# Mutating a minibinder against succinate dehydrogenase

The target is a succinate dehydrogenase sequence from Rhodobacterales, possibly a single domain of the protein.

Target sequence: MRGVLLLAVLVLAACATEEPEQPPIYELSAAAIVRALYPGINAPPVAACIVDNASAEEIDVLATTNSESNADRFDMVELVLAREGTQSCIEAKNVTFPEVI

The site combines a helical face, including I25, L28, S29, A32, R35 and A36, with a second region around T65, S67, N70, R73 and F74. A loop bearing P20, E21 and Q22 lies at one edge.

The starting binder has 77 residues: NKVLVIYDEEYYIFIVLRKEKDNLYALSVYDKYDEEIASATFTYEDGKITIIESNSDDEEEIIEIAEEMLEKYGFLQ

Modelled complex:
């Protein structure tokens, strides 16, 4: 490998790190669950609110992301969604939930 | 309705599988930037997947993902 090639590789790494903003795995997990619970909802801001109002232990559960934790992750998201802090955060972001009737 | 949400560490994707009713399923795949990269509806009958509708050009890859989810994670109930 020549020195020019090494410089090009370094530039590629910097661009990849800078360009895409990757949400944490536990936030992506929450977003996927929110979409499953409320089809058509604007899930990303809701997931951010869930993460902001979840305990460290609850975030660890969201990050497990395997089939064994699937039911626990769904229960956890519903529990955190019911908190006043989460609901206030969602309301501030102007997210509309579908009617639960 | 049973819904499964799994992260595949090998491909860095979130796979959402929903059972709509007997033999009818919906699959959605999200990447690590929370963007939907594939979706499909399909039937599963006698171990055979038949794509009804898909927004992906790689239907064979969708079938492989769906088979793995159905067999590996016990979603056949």
């Amino acid at each position: 490998m020549r020195g020019v090639l090494l410089l090009a590789v370094l530039v590629l790494a910097a661009c990849a790190t800078e360009e895409p903003e990757q949400p944490p795995i536990y936030e992506l997990s929450a977003a996927a669950i929110v979409r499953a619970l409320y089809p058509g909802i604007n899930a990303p801001p809701v997931a951010a609110c869930i993460v902001d109002n979840a305990s460290a232990e609850e975030i660890d559960v969201l990050a497990t992301t395997n089939s064994e934790s699937n039911a626990d992750r769904f229960d956890m998201v519903e529990l955190v969604l019911a908190r006043e802090g989460t609901q206030s955060c969602i309301e501030a972001k102007n997210v509309t939930f579908p009617e639960v009737i | 309705n049973k819904v499964l949400v799994i992260y595949d560490e090998e491909y860095y994707i979130f796979i959402v599988l929903r059972k709509e009713k007997d033999n009818l399923y919906a699959l959605s795949v999200y990447d690590k930037y929370d963007e939907e990269i594939a979706s499909a509806t399909f039937t599963y009958e006698d171990g055979k997947i038949t794509i009804i509708e898909s927004n992906s050009d790689d239907e064979e890859e969708i079938i492989e993902i769906a088979e793995e989810m159905l067999e590996k994670y016990g979603f056949l109930q």

Its first strand runs along target residues 65 to 74, making backbone hydrogen bonds, while its second and third strands meet the helical face. All structures and binding outcomes here are computed, not measured. Each design mutates the running best at two binder positions, so we can rarely assign an effect to one mutation.

## I6T/V16H

I6T/V16H, compared with the starting binder, produces much looser predicted binding. Binder I6 packs against target N66 and S67, and binder V16 grazes target A32. The variant has no reliable pose, so its contacts are unknown. Both mutations add polarity, which may be costly to bury.

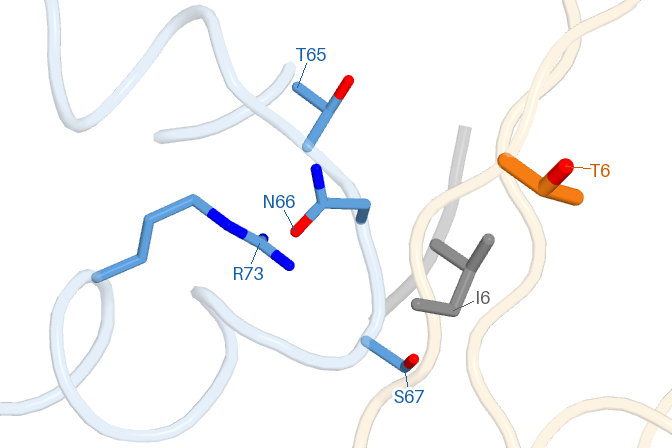
I6T laid onto the earlier pose near target T65, N66, S67 and R73, with the old side chain gray, the new one orange and target residues blue. In every panel, a dashed line is a polar contact in that particular model; the text goes by what most predictions agree on, which may be fewer bonds.

## V3S/K32N

Following V3S/K32N, the complex is predicted to be much more stable. On the first strand, serine gives up valine's contact with target A36 but keeps target F74 and the backbone hydrogen bond to N70. Loop residue N32 touches target Q22, as lysine did. Binder V16 now packs against target A32 and A36, so a smaller residue 3 may let the sheet settle closer. This design becomes the running best.

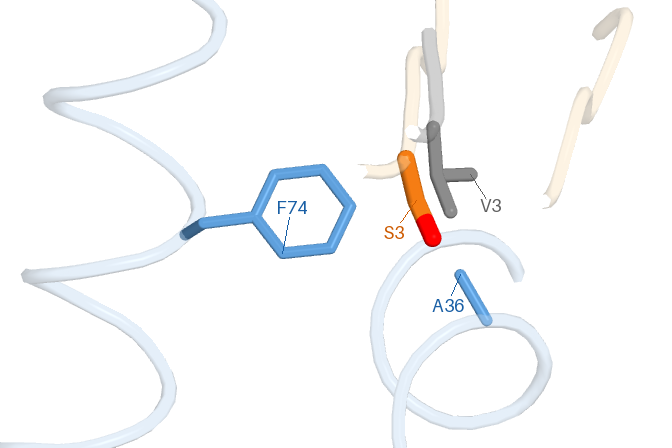
V3S beside target A36 and F74.

## F14Y/D31E

The F14Y/D31E variant loses a great deal of predicted affinity. On the second strand, tyrosine adds hydrogen bonds to the backbone of target I25 and S29 but loses T65. Binder residue 31 loses its slight contact with target L28, and binder V16 leaves target A32. The new hydrogen bonds may not repay the disturbed packing. We keep V3S/K32N.

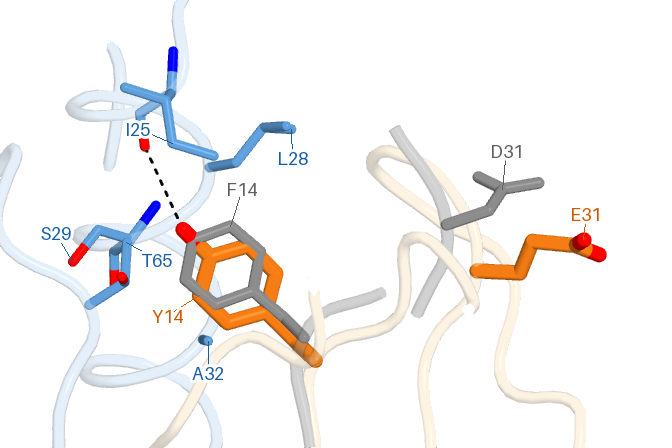
F14Y and D31E with target I25, L28, S29, A32 and T65.

## Y7F/Y33Q

With Y7F/Y33Q, predicted affinity decreases relative to the running best. Phenylalanine preserves the first strand's contacts with target I25 and T65, including the backbone hydrogen bond. Glutamine only brushes target E21 and Q22, where binder Y33 packed. Losing that broad ring is a plausible cause, though the missing hydroxyl at position 7 may also matter. Neither mutation is kept.

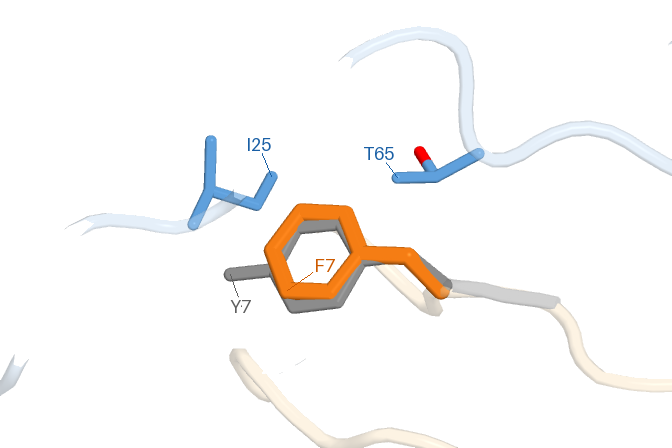
Y7F beside target I25 and T65.

## Y7L/D31M

Y7L/D31M produces far looser binding in the prediction. It removes the binder ring that rests on target I25 and T65, along with a loop charge near target L28. No dependable pose emerges to show which matters, and the design is dropped.

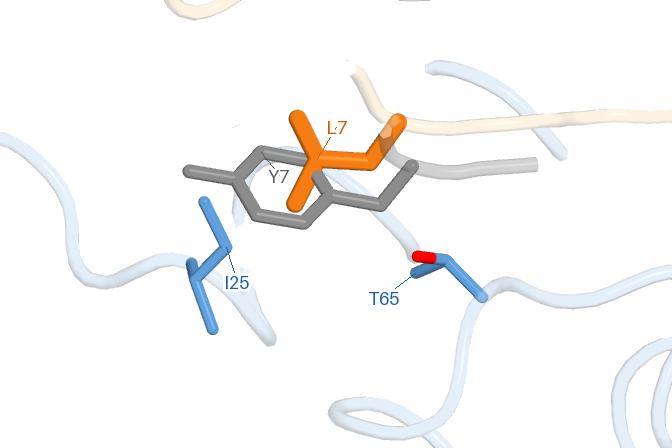
Y7L with target I25 and T65.

## F14M/D34N

Following F14M/D34N, the modelled complex is more stable. Methionine retains target L28, S29 and A32 while releasing I25 and T65. Its flexible chain may fit the helix more easily than a ring. In the binder loop, N34 trades aspartate's salt bridge with target R35 for side-chain and backbone hydrogen bonds, keeps L28 and reaches P44. Both mutations join the running best.

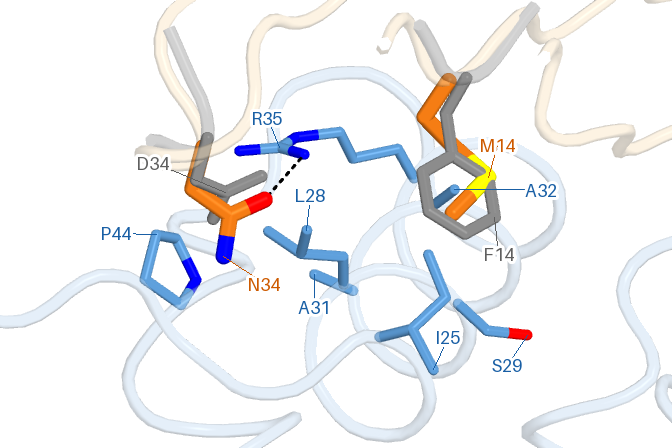
F14M and D34N among target I25, L28, S29, A31, A32, R35 and P44.

## L4V/Y7L

The L4V/Y7L variant loses much of its predicted affinity. Binder L4 packs against target S67 and N70, whereas the shorter valine only skims N70 and F74. Binder L7 still touches target I25 and T65, but the backbone hydrogen bond to T65 disappears. The first strand seems to loosen at both ends, and we discard the pair.

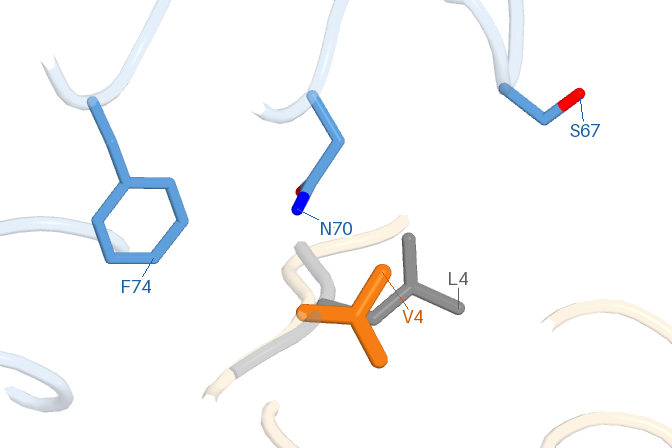
L4V near target S67, N70 and F74.

## L4F/L76Q

For L4F/L76Q, computed affinity falls below that of the running best. Phenylalanine keeps target N70 but loses S67, and glutamine on the binder's helix loses leucine's light touch on both. Greater bulk at position 4 apparently cannot replace leucine's shape. The running best stands.

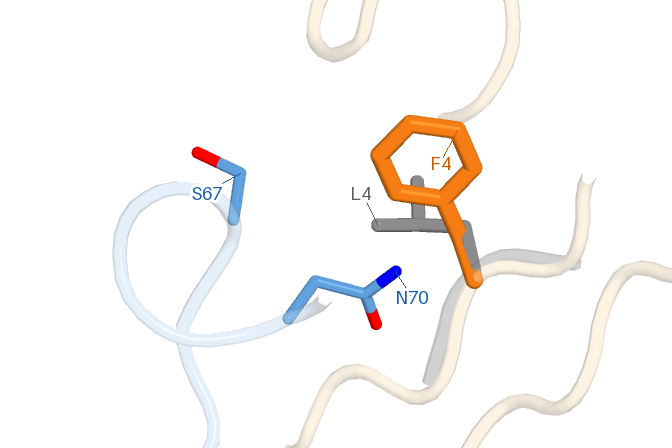
L4F beside target S67 and N70.

## V16I/G74N

V16I/G74N produces tighter predicted binding. Isoleucine, one carbon larger than valine, holds target A32 and A36 and extends to R35. Binder Y30 gains a hydrogen bond to that arginine, and binder L76 packs against target S67. Binder position 74 makes no steady contact before or after, so fuller packing at 16 is the simpler explanation, although an indirect effect is possible. We carry both forward.

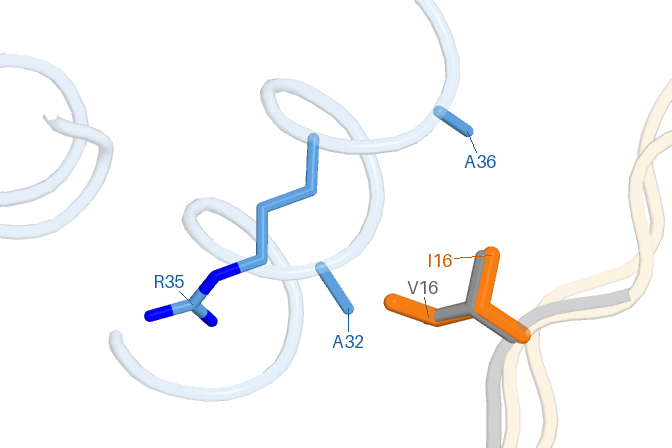
V16I against target A32, R35 and A36.

## R18I/D31V

Following R18I/D31V, the complex is expected to be far less stable. Binder R18 hydrogen-bonds to the backbone of target A36 and packs against P39, and isoleucine's side chain cannot donate that bond. Valine also removes the loop charge near target L28. With no trustworthy pose, the cause stays uncertain, and neither mutation is retained.

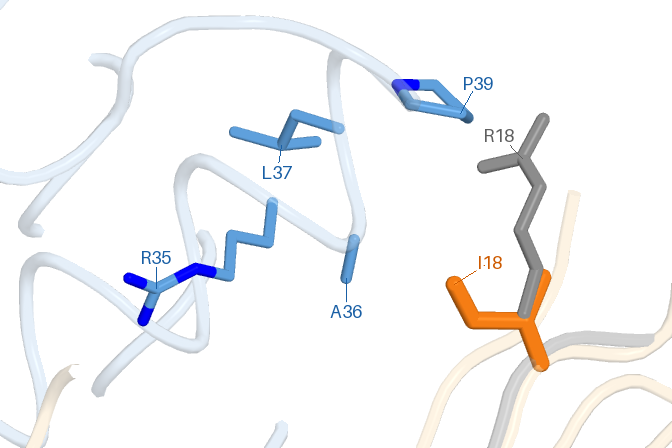
R18I laid onto the earlier pose near target R35, A36, L37 and P39.

## N1I/L4S

The N1I/L4S variant suffers a large loss of predicted affinity. Binder position 1 has no steady contact in either form. Serine at 4 loses target S67 and barely reaches N70 and F74. Binder K72 and L76 also leave S67, though binder Y73 now meets it, which suggests that leucine helps organize this corner. The design is set aside.

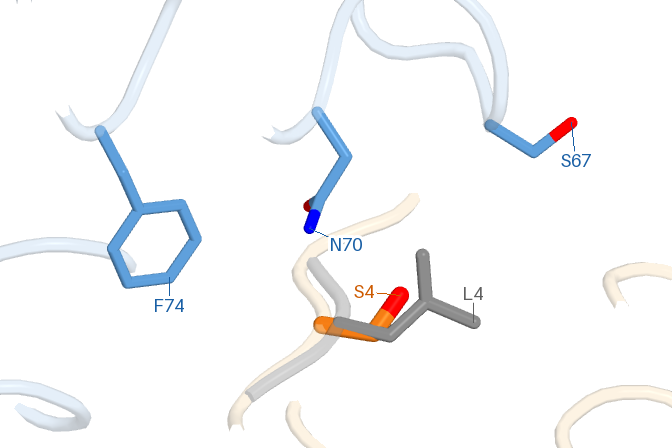
L4S near target S67, N70 and F74.

## L4Q/Y33V

With L4Q/Y33V, predicted affinity drops far below that of the running best. Glutamine is about leucine's size but polar, and it keeps only target N70. Binder K72 and L76 again leave target S67. Valine at 33 touches only target Q22, where tyrosine also covered P20 and E21. Both patches probably suffer, and we keep neither change.

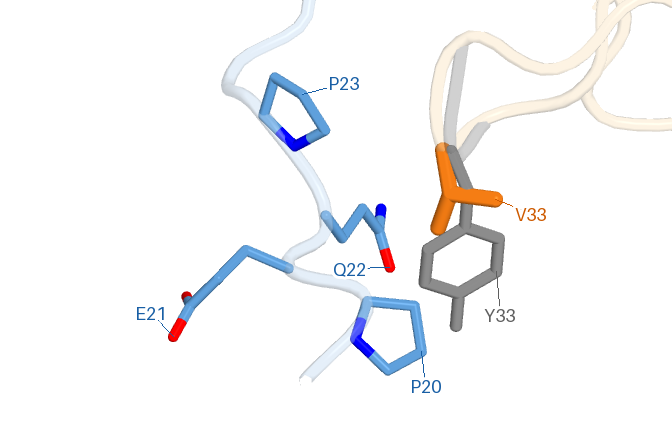
Y33V beside target P20, E21, Q22 and P23.

## V5E/I6F

V5E/I6F produces much looser modelled binding. Binder V5 sits against target A32, I33 and F74. Glutamate loses A32 but gains a hydrogen bond to target S29 and a salt bridge with R73, while binder F6 adds target N66 to its S67 contact. Burying a charge among nonpolar groups probably costs more than these contacts return. The running best is unchanged.

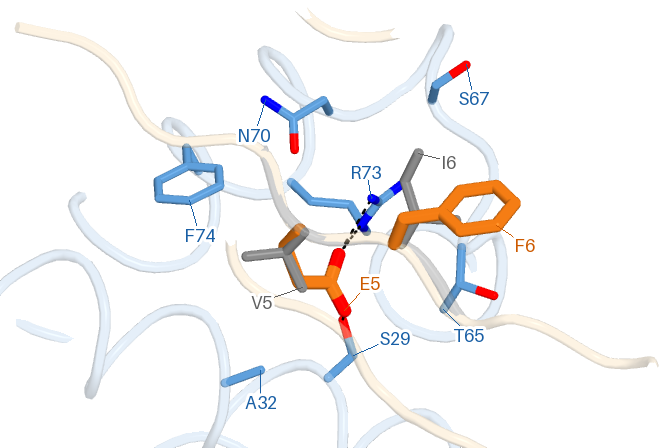
V5E and I6F with target S29, A32, T65, S67, N70, R73 and F74.

## S3W/Y7W

Following S3W/Y7W, the predicted complex is less stable. Binder W3 adds packing against target A36 and L37 and a hydrogen bond to the A36 backbone. Binder W7 adds target L28. The earlier contacts persist, so the contacts alone do not explain the decline, though two large rings may strain the fit. Both are dropped.

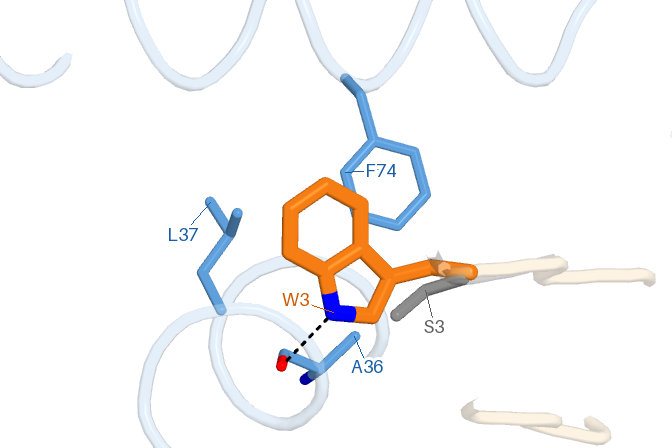
S3W near target A36, L37 and F74.

## S3A/T41I

The S3A/T41I variant roughly keeps its predicted affinity. Like serine, alanine touches target F74 and makes the backbone hydrogen bond to N70. Binder position 41, on the fourth strand, has no steady contact either way. Small size therefore seems more important than a hydroxyl at position 3. The running best stays.

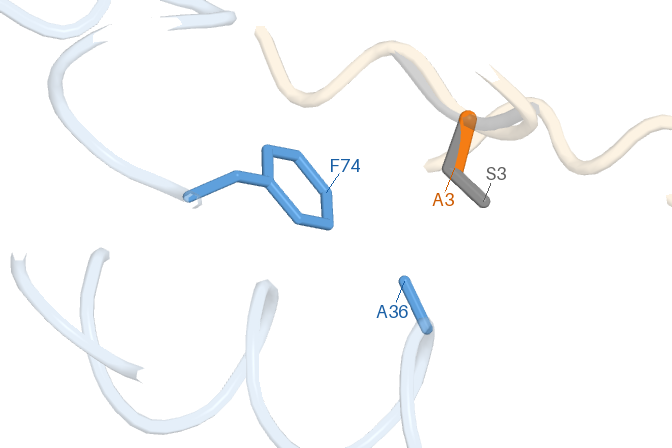
S3A beside target A36 and F74.

## M14F/L70F

For M14F/L70F, computed affinity decreases relative to the running best. Restoring phenylalanine at 14 recovers contacts with target I25 and T65, yet binder K72 and L76 leave target S67 as binder Y73 moves onto it. Binder position 70 makes no steady target contact, but a larger residue could shift its helix. Either mutation may be responsible, and neither is kept.

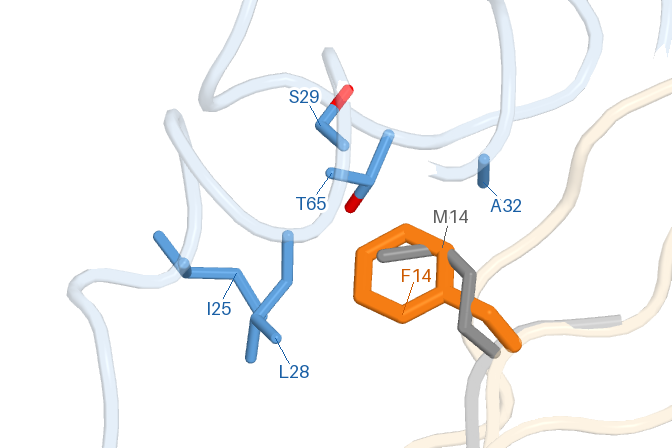
M14F with target I25, L28, S29, A32 and T65.

## The resulting binder

The best design overall carries V3S/F14M/V16I/K32N/D34N/G74N. It is predicted to bind much more tightly than the start, with a confidently modelled interface.

Final sequence: NKSLVIYDEEYYIMIILRKEKDNLYALSVYDNYNEEIASATFTYEDGKITIIESNSDDEEEIIEIAEEMLEKYNFLQ

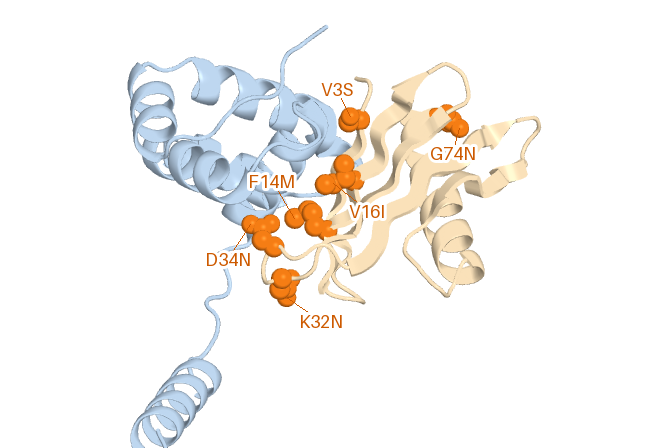
The whole final complex, with the target pale blue, the binder pale orange and the side chains that differ from the start as orange spheres.

## What the target wants

The predictions favor a first strand whose backbone hydrogen-bonds to target T65, N70 and R73. Along it, they favor a small residue at binder position 3, leucine at 4 against target S67 and N70, and valine at 5 against target A32, I33 and F74. Isoleucine at 6 and tyrosine at 7 complete the strand.

Against the target's helical face, the favored binder has medium-sized nonpolar side chains, M14 and I16, with R18 bonding to the backbone of target A36. Binder Y30 and N34 offer hydrogen bonds to target R35, and the ring of binder Y33 covers target P20 to Q22.

Because mutations come in pairs, these preferences are inferences. The predictions argue against charge at binder position 5, tryptophans at 3 and 7 together, and loss of L4, Y7, R18 or Y33. Replacing binder D31 also accompanies a large predicted loss each time. Added contacts alone are a poor guide, since several designs gain hydrogen bonds and are still predicted to bind more weakly.